Designing a minibinder for a cyanobacterial enzyme

The starting design is an 82-residue helical minibinder that lays its second and third helices against a helix, a strand and nearby loops of its target. That target is a Cyanophyceae protein, possibly a single domain, annotated as a catechol 2,3-dioxygenase or another member of the lactoylglutathione lyase family. All structures and binding effects here come from computation rather than measurement.

Target sequence: MKFGHTVIWVDDVVKTVEFYEKAFGLVRRTLLDKGQSIWAEIETGNTTLAFSSSSEAQKLFPGGFHPNDLTQPPPLIQISFITPDVGSAYMRAIGAGAKTLDAPKTQPGGQTIARVRDPNGVLVSLVSG

Starting binder: DELDRLSDEEIMRRVRKIIAFFKKYFRENPDESEEVHLVAAFFKEYFEKKPKPDRTILRGFLAFFKRNYPEIYRELRRVLRQ

The two are predicted to dock like this:
Amino acid sequence: MKFGHTVIWVDDVVKTVEFYEKAFGLVRRTLLDKGQSIWAEIETGNTTLAFSSSSEAQKLFPGGFHPNDLTQPPPLIQISFITPDVGSAYMRAIGAGAKTLDAPKTQPGGQTIARVRDPNGVLVSLVSG
Amino acid sequence: DELDRLSDEEIMRRVRKIIAFFKKYFRENPDESEEVHLVAAFFKEYFEKKPKPDRTILRGFLAFFKRNYPEIYRELRRVLRQ
């Protein structure tokens, strides 16, 4: 069994992909317009970060779910990007519209970590590796 | 891009002006949001540790204030033009 990809459901997939390209310098791999829903994939190395429309989630989970929403507390799932310069990545991200949670700080042991929320309220960490 | 046309010396002059601006700004605006304090403090500490003309940091910083704090951005722009 291999870890394939993570799917995050969002209201506006195109705007979300544009944000991840601008904020983190990532590159889209796939953008598939299915009419009432959109599927997108972002190239992240050995794995894939995927986004799908909230309209599709409503069909898949009729019993309900907690939608991704920046005005609410974040879900306890975090995606993390490794970068050689956390300070530069952090400032780029918040300049592109991410909401700051933790400015870059070097932890005991030497790792630098920053945390933001994307426009959908998703937790994103930036780590020095 | 405007910042790409500036010399390294001009970039660092703007960095120093921004640091001085926020030092005065927080004295005059003690109730300013935690977010503004956090981002301004990071900017100052970054350039104190690495005093090099980092256009990526400066560009992101200005874009953050333009997007989220347009009143502060207007004051910054006025100071940077002087």
């Amino acid at each position: 069994m291999k870890f394939g990809h993570t799917v995050i459901w969002v209201d506006d997939v195109v705007k979300t992909v544009e944000f991840y390209e601008k904020a983190f310098g990532l590159v889209r791999r796939t953008l598939l317009d299915k009419g009432q829903s959109i599927w997108a994939e972002i190239e992240t190395g050995n794995t894939t970060l995927a986004f799908s429309s909230s309209s599709e989630a409503q069909k898949l989970f009729p019993g309900g779910f907690h939608p991704n929403d920046l005005t609410q507390p974040p879900p306890l799932i975090q995606i993390s990007f490794i970068t050689p310069d956390v300070g530069s990545a952090y400032m780029r991200a918040i300049g592109a519209g991410a909401k700051t949670l933790d400015a870059p700080k070097t932890q005991p042991g030497g790792q630098t970590i920053a945390r933001v929320r994307d426009p959908n309220g998703v937790l994103v960490s930036l780590v020095s590796g | 891009d405007e910042l790409d046309r500036l010399s390294d010396e001009e970039i660092m002059r703007r960095v120093r002006k921004i640091i001085a601006f926020f030092k005065k700004y927080f004295r005059e605006n003690p109730d300013e949001s935690e977010e503004v304090h956090l981002v301004a403090a990071f900017f100052k500490e970054y350039f104190e540790k690495k005093p090099k003309p980092d256009r990526t940091i400066l560009r992101g910083f200005l874009a953050f204030f333009k997007r989220n704090y347009p009143e502060i951005y207007r004051e910054l722009r006025r100071v940077l033009r002087q």

From binder helix 2, F42 rests on the target's G87, Y90, M91 and P104, while V39 meets M91 and I94. From helix 3, I57 and F61 also touch target M91, and F64 covers I94. Between the helices, binder K50 forms a salt bridge with target D85. Every mutation below is in the binder, and each variant is built on and compared with the running best, initially this design.

1. What happens with L38I, F47Y, G60Y and A63M? Predicted affinity decreases. Originally L38 touches target A103, A63 touches G95, G60 only grazes M91 and G95, and F47 has no steady partner. The variant adds bulk to helix 3 and finds no reliable placement on the target, so no single mutation can be blamed. The starting design stays.

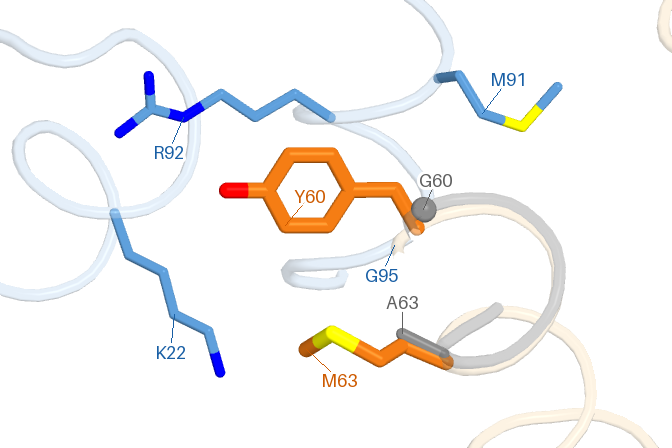
G60Y and A63M, overlaid on the earlier pose near target K22, M91, R92 and G95, with old side chains gray, new ones orange and target residues blue. Dashes in these pictures mark polar contacts in a single prediction; the text counts only contacts that most of the models share.

2. What about G60Y and A63M with F64G and R67Y? This variant is a better predicted binder. Y60 now lies against target M91 and R92, M63 keeps the contact with G95, and G64 only brushes the I94 that phenylalanine covered. Y67 still touches target G97, giving up arginine's backbone hydrogen bonds to G95 and A96 but also its repulsion with K22. Binder N68 gains a hydrogen bond to the backbone of target A98. Shrinking position 64 may make room for its enlarged neighbors, though the credit belongs to the group. All four mutations carry forward.

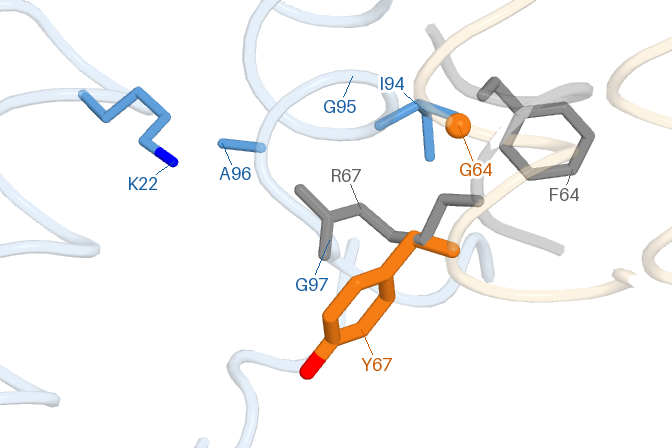
R67Y and F64G beside target K22, I94, G95, A96 and G97.

3. How does F61N fare alone? It is predicted to diminish binding sharply. F61, on helix 3, packs against target M91, and with asparagine the model cannot settle on a complex. A small polar amide is probably a poor partner for methionine's greasy side chain. F61 stays.

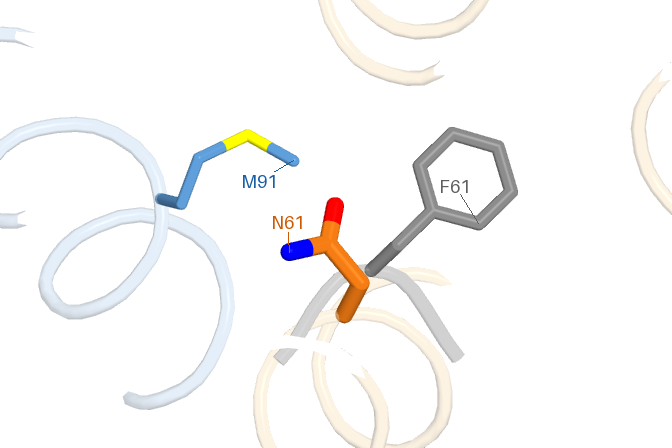
F61N beside target M91.

4. What do G64Y and N68A do together? By the model, the variant is much less likely to bind, and it is set aside. No dependable pose emerges. G64 sits close to target I94 and G95, where a ring might now be crowded, and alanine cannot make N68's side-chain hydrogen bond to the A98 backbone. Either could matter.

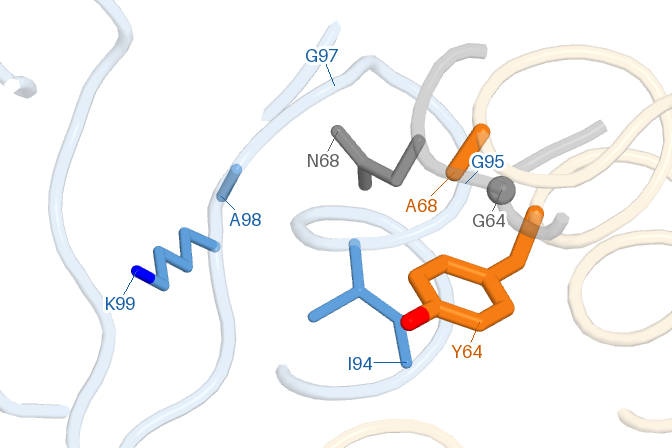
G64Y and N68A near target I94, G95, G97, A98 and K99.

5. What follows from F42A with N68Q? Predicted affinity decreases steeply. Of the broad patch under F42, alanine reaches only target Y90, although binder F43 picks up M91. Q68 hydrogen-bonds to the target backbone at I94 and A98. Meanwhile, binder Y60 loses target M91, M63 loses G95 and Y67 loses G97, suggesting that helix 3 sits less snugly. The pair is dropped.

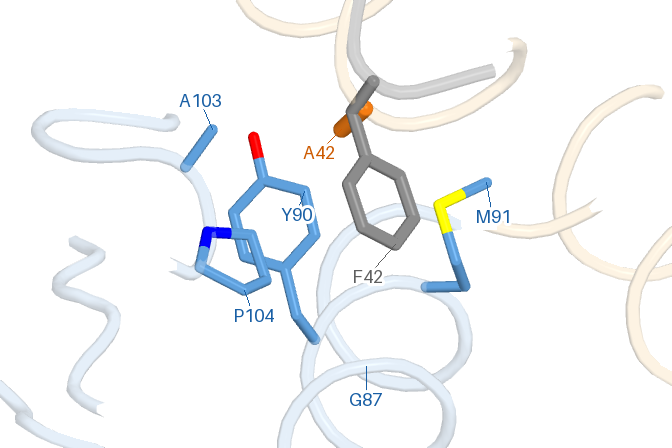
F42A with target G87, Y90, M91, A103 and P104.

6. How do E35A, L38K, F42V and Y67E turn out? They make a far poorer predicted binder, with no trustworthy pose. E35 and L38 had packed on target T100, F42 on the patch around Y90, and Y67 on G97. Trimming two side chains and putting charges on two others may remove too much nonpolar contact at once. None is kept.

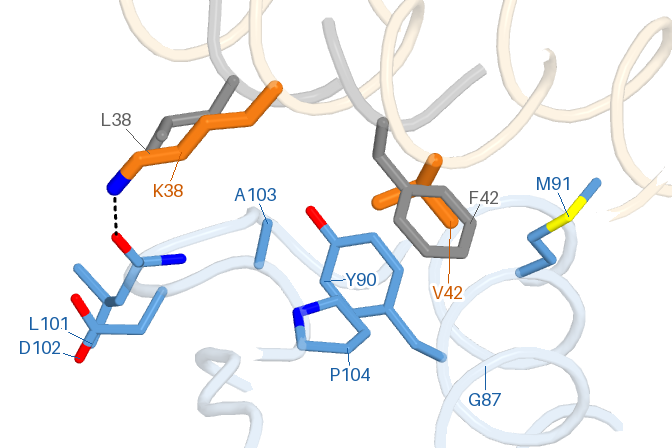
F42V and L38K near target G87, Y90, M91, L101, D102, A103 and P104.

7. And F42I, F61Q and Y67L? These are predicted to diminish binding greatly, and the running best stands. The model cannot place the variant with any certainty. Both phenylalanines that touched target M91 are gone, as is the tyrosine on G97. Glutamine at 61 echoes the polar asparagine of variant 3, making it a plausible but unproven cause.

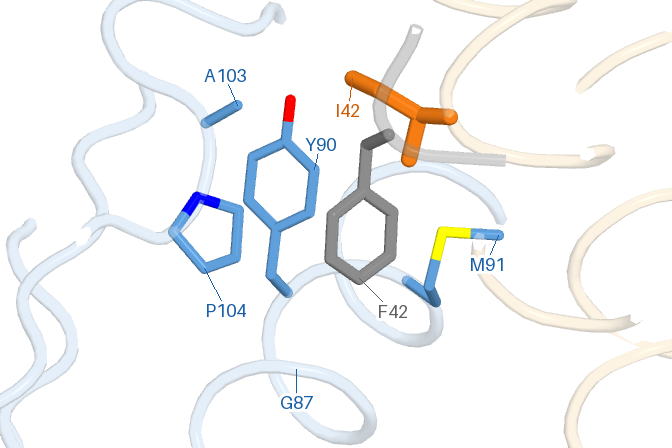
F42I among target G87, Y90, M91, A103 and P104.

8. What does Y67L do by itself? Predicted affinity increases. Where tyrosine rested on target G97, leucine rests on A96, at the end of the target helix. A compact nonpolar side chain may fit this turn more easily, and the result points to the other mutations as the trouble in variant 7. L67 joins the running best.

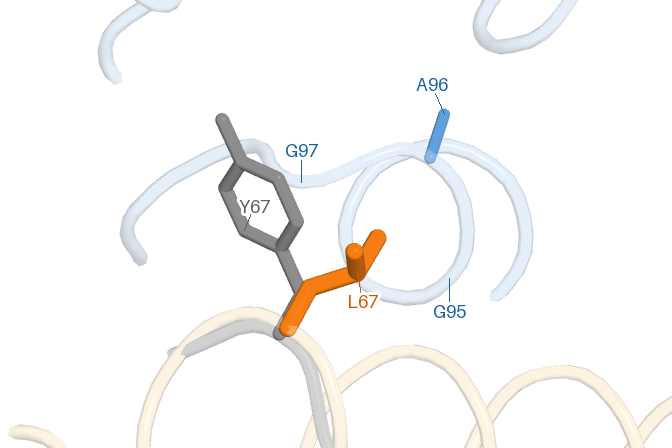
Y67L next to target G95, A96 and G97.

9. What comes of F42A, F61L, L67I and Y69V? The variant is less likely to bind, by the model. A42 keeps only target Y90, L61 holds on to M91, and I67 shifts the contact from A96 to G97. Binder N68 loses its touch on target K99, while loop position 69 has no steady partner before or after. These contacts do not single out a cause, and the set is discarded.

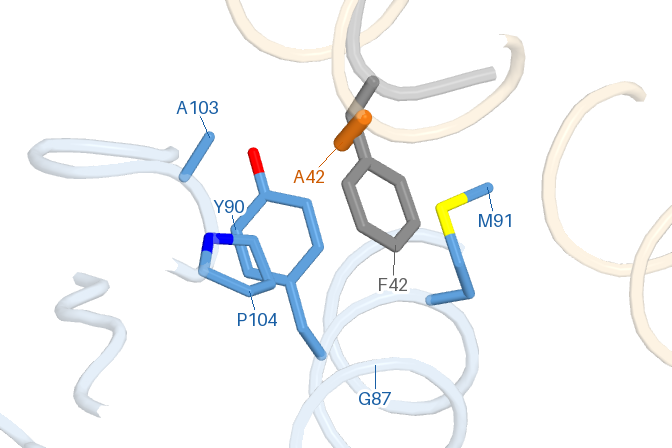
F42A facing target G87, Y90, M91, A103 and P104.

10. What if only F42A and F61L are made? The pair is predicted to boost binding. A42 again touches target Y90 and L61 touches M91, while binder L38 gains target A103, V39 gains I94 and F43 gains M91. Removing two rings may let neighboring side chains settle closer. Since alanine fared badly in variant 5, with F61 present, its value seems to depend on context. The comparison also traces variant 9's setback to L67I, Y69V or both. F42A and F61L carry forward.

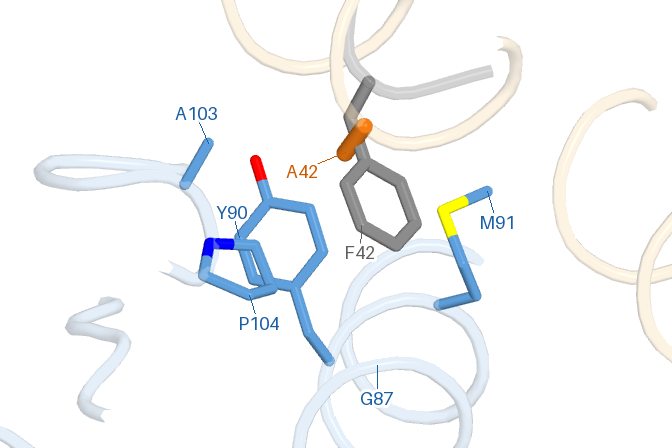
F42A shown against target G87, Y90, M91, A103 and P104.

11. What is the effect of L67M? It gives a poorer predicted binder. In the running best, L67 only skims target G95, A96 and G97, whereas methionine packs on A96 and G97. The contacts therefore do not explain the decline, and more touching need not mean a better design. Leucine remains.

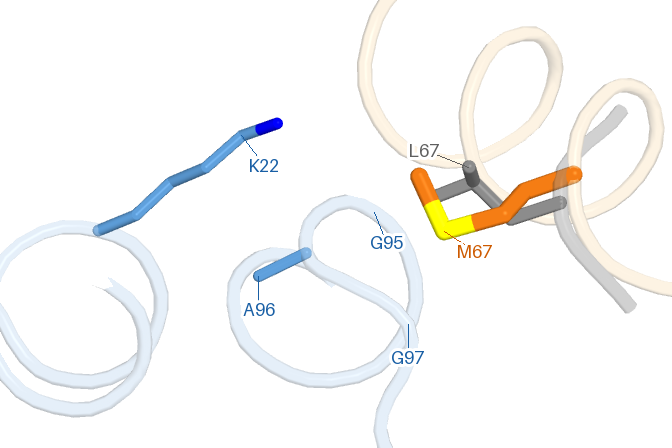
L67M near target K22, G95, A96 and G97.

12. How do Y25H, T56G and N68Q perform? By the model, this variant is more likely to bind. Positions 25, in helix 1, and 56, in helix 3, have no steady target contact either way. N68 hydrogen-bonded to the target backbone at G97 and A98 and touched K99. The longer Q68 bonds to I94 and A98 and packs on G97. That reach may help here, but N68Q is not isolated and was also part of variant 5. All three mutations enter the running best.

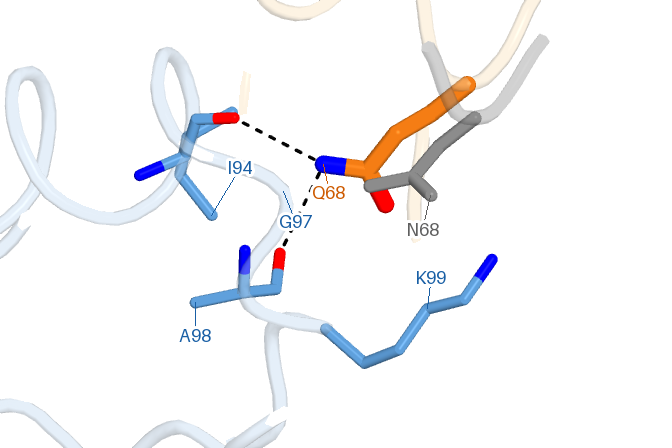
N68Q with target I94, G97, A98 and K99.

13. What does A42E bring? Predicted affinity decreases drastically, and no convincing complex forms. A42 faces target Y90 within a largely nonpolar patch, where glutamate would probably bury a charge without a partner. Size alone is an unlikely reason, since phenylalanine was accommodated earlier. Alanine stays.

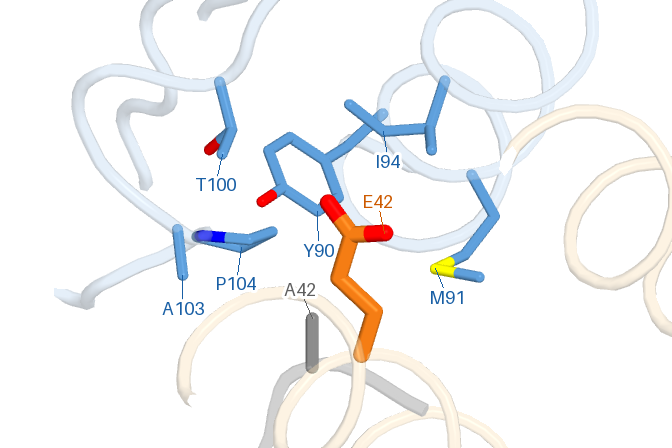
A42E, overlaid on the earlier pose, among target Y90, M91, I94, T100, A103 and P104.

14. What about E35D? Predicted affinity is essentially unchanged. The shorter acid on helix 2 still touches target T100 and adds a salt bridge to K99. Such a pairing may be worth little at the edge of an interface, where water competes for both charges. E35 is retained.

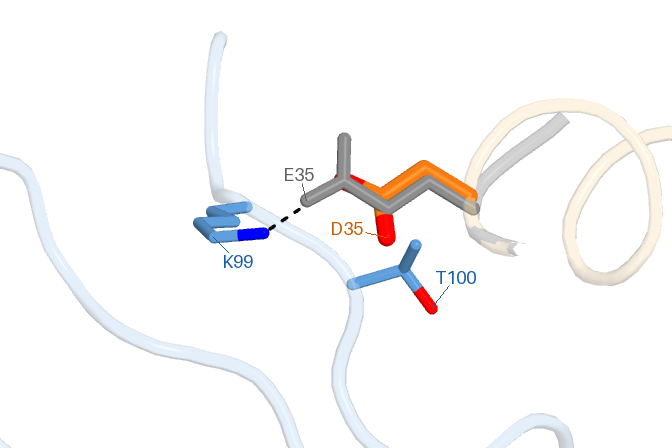
E35D beside target K99 and T100.

15. Where do L38K, I57K and L61M lead? To a much poorer predicted binder, which lacks a reliable pose. L38 had packed on target T100 and A103, I57 on S88 and M91, and L61 on M91. Methionine preserves nonpolar character, so the lysines are the likelier problem, though neither is tested alone. The running best is unchanged.

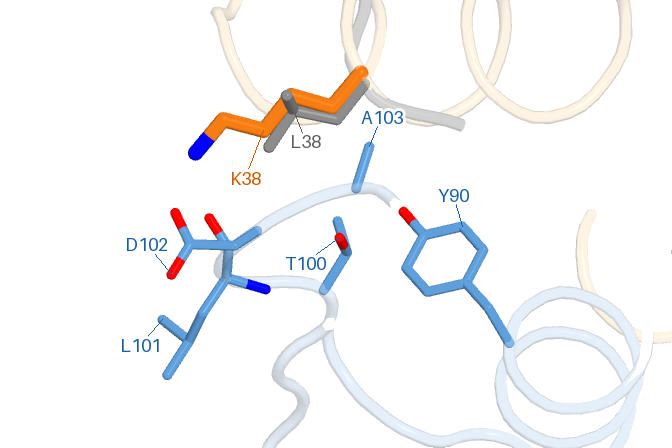
L38K, overlaid on the earlier pose, near target Y90, T100, L101, D102 and A103.

16. What results from V39I, E45K and Q68Y? They are predicted to diminish binding considerably, and are not kept. I39 touches target I94 and T100 just as valine did, and position 45 still only brushes P104. Y68 packs on target G97 and K99 but trades glutamine's backbone hydrogen bonds to I94 and A98 for one to G97. Losing that amide may be costly, and a new salt bridge from binder E35 to target K99 does not compensate.

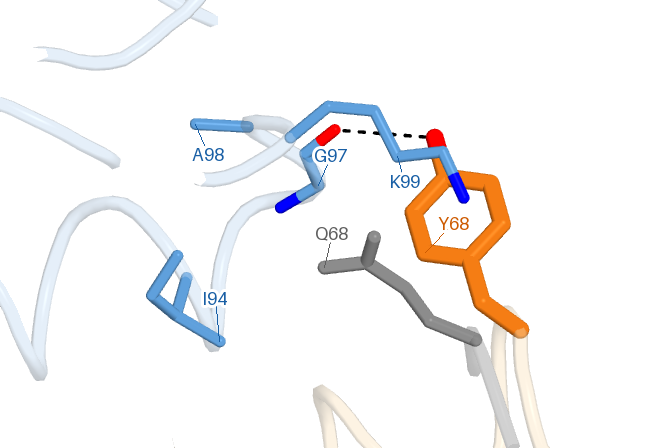
Q68Y against target I94, G97, A98 and K99.

17. How do E35L, K49A, L61F and Q68Y fare? The variant is far less likely to bind, by the model, and has no dependable placement. It removes the acid on target T100 and a lysine that grazed T106, restores the ring beside M91, and again replaces the backbone-binding amide. Q68Y is shared with variant 16, which casts suspicion on it without isolating it. None of these is adopted.

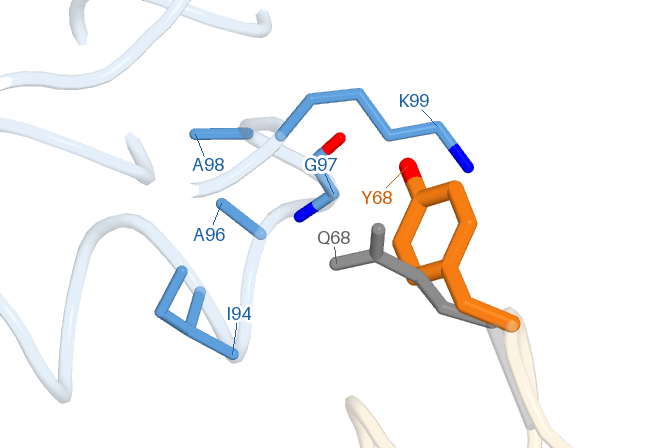
Q68Y, overlaid on the earlier pose, near target I94, A96, G97, A98 and K99.

The overall best is variant 12, a far better predicted binder than the starting design, with a confidently modelled interface. It carries Y25H, F42A, T56G, G60Y, F61L, A63M, F64G, R67L and N68Q.

Final binder: DELDRLSDEEIMRRVRKIIAFFKKHFRENPDESEEVHLVAAAFKEYFEKKPKPDRGILRYLLMGFKLQYPEIYRELRRVLRQ

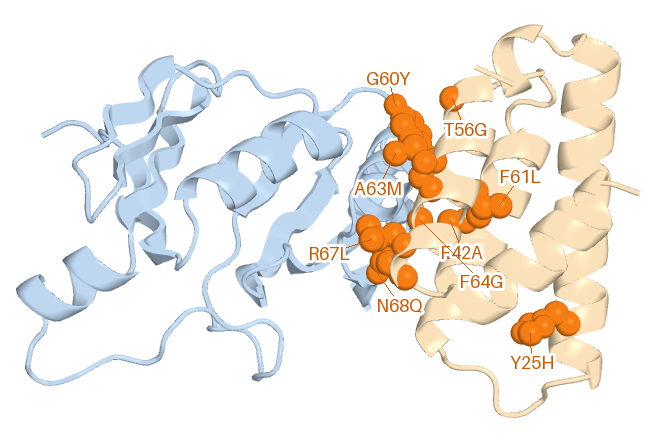
The final complex, with the target pale blue, the binder pale orange and side chains that differ from the start as orange spheres.

What does this target want from a binder? The predictions favor a nonpolar cradle around target M91, made by binder F43, I57, Y60 and L61, with L38 and V39 covering target I94, T100 and A103. They favor alanine at binder 42 when leucine is at 61, and glycine at 64 alongside Y60 and M63. Near the end of the target helix, they favor leucine at binder 67 over tyrosine or methionine, and an amide at 68 that can hydrogen-bond to the target backbone. At the edges, binder Y46 packs on target G87 and S88, K50 pairs with D85, and either acid serves at 35.

The clearest things to avoid, by these predictions, are a negative charge at binder 42 and a polar amide at 61. Lysine at 38 or 57 and tyrosine at 64 or 68 also look unfavorable, though each was tried only alongside other mutations.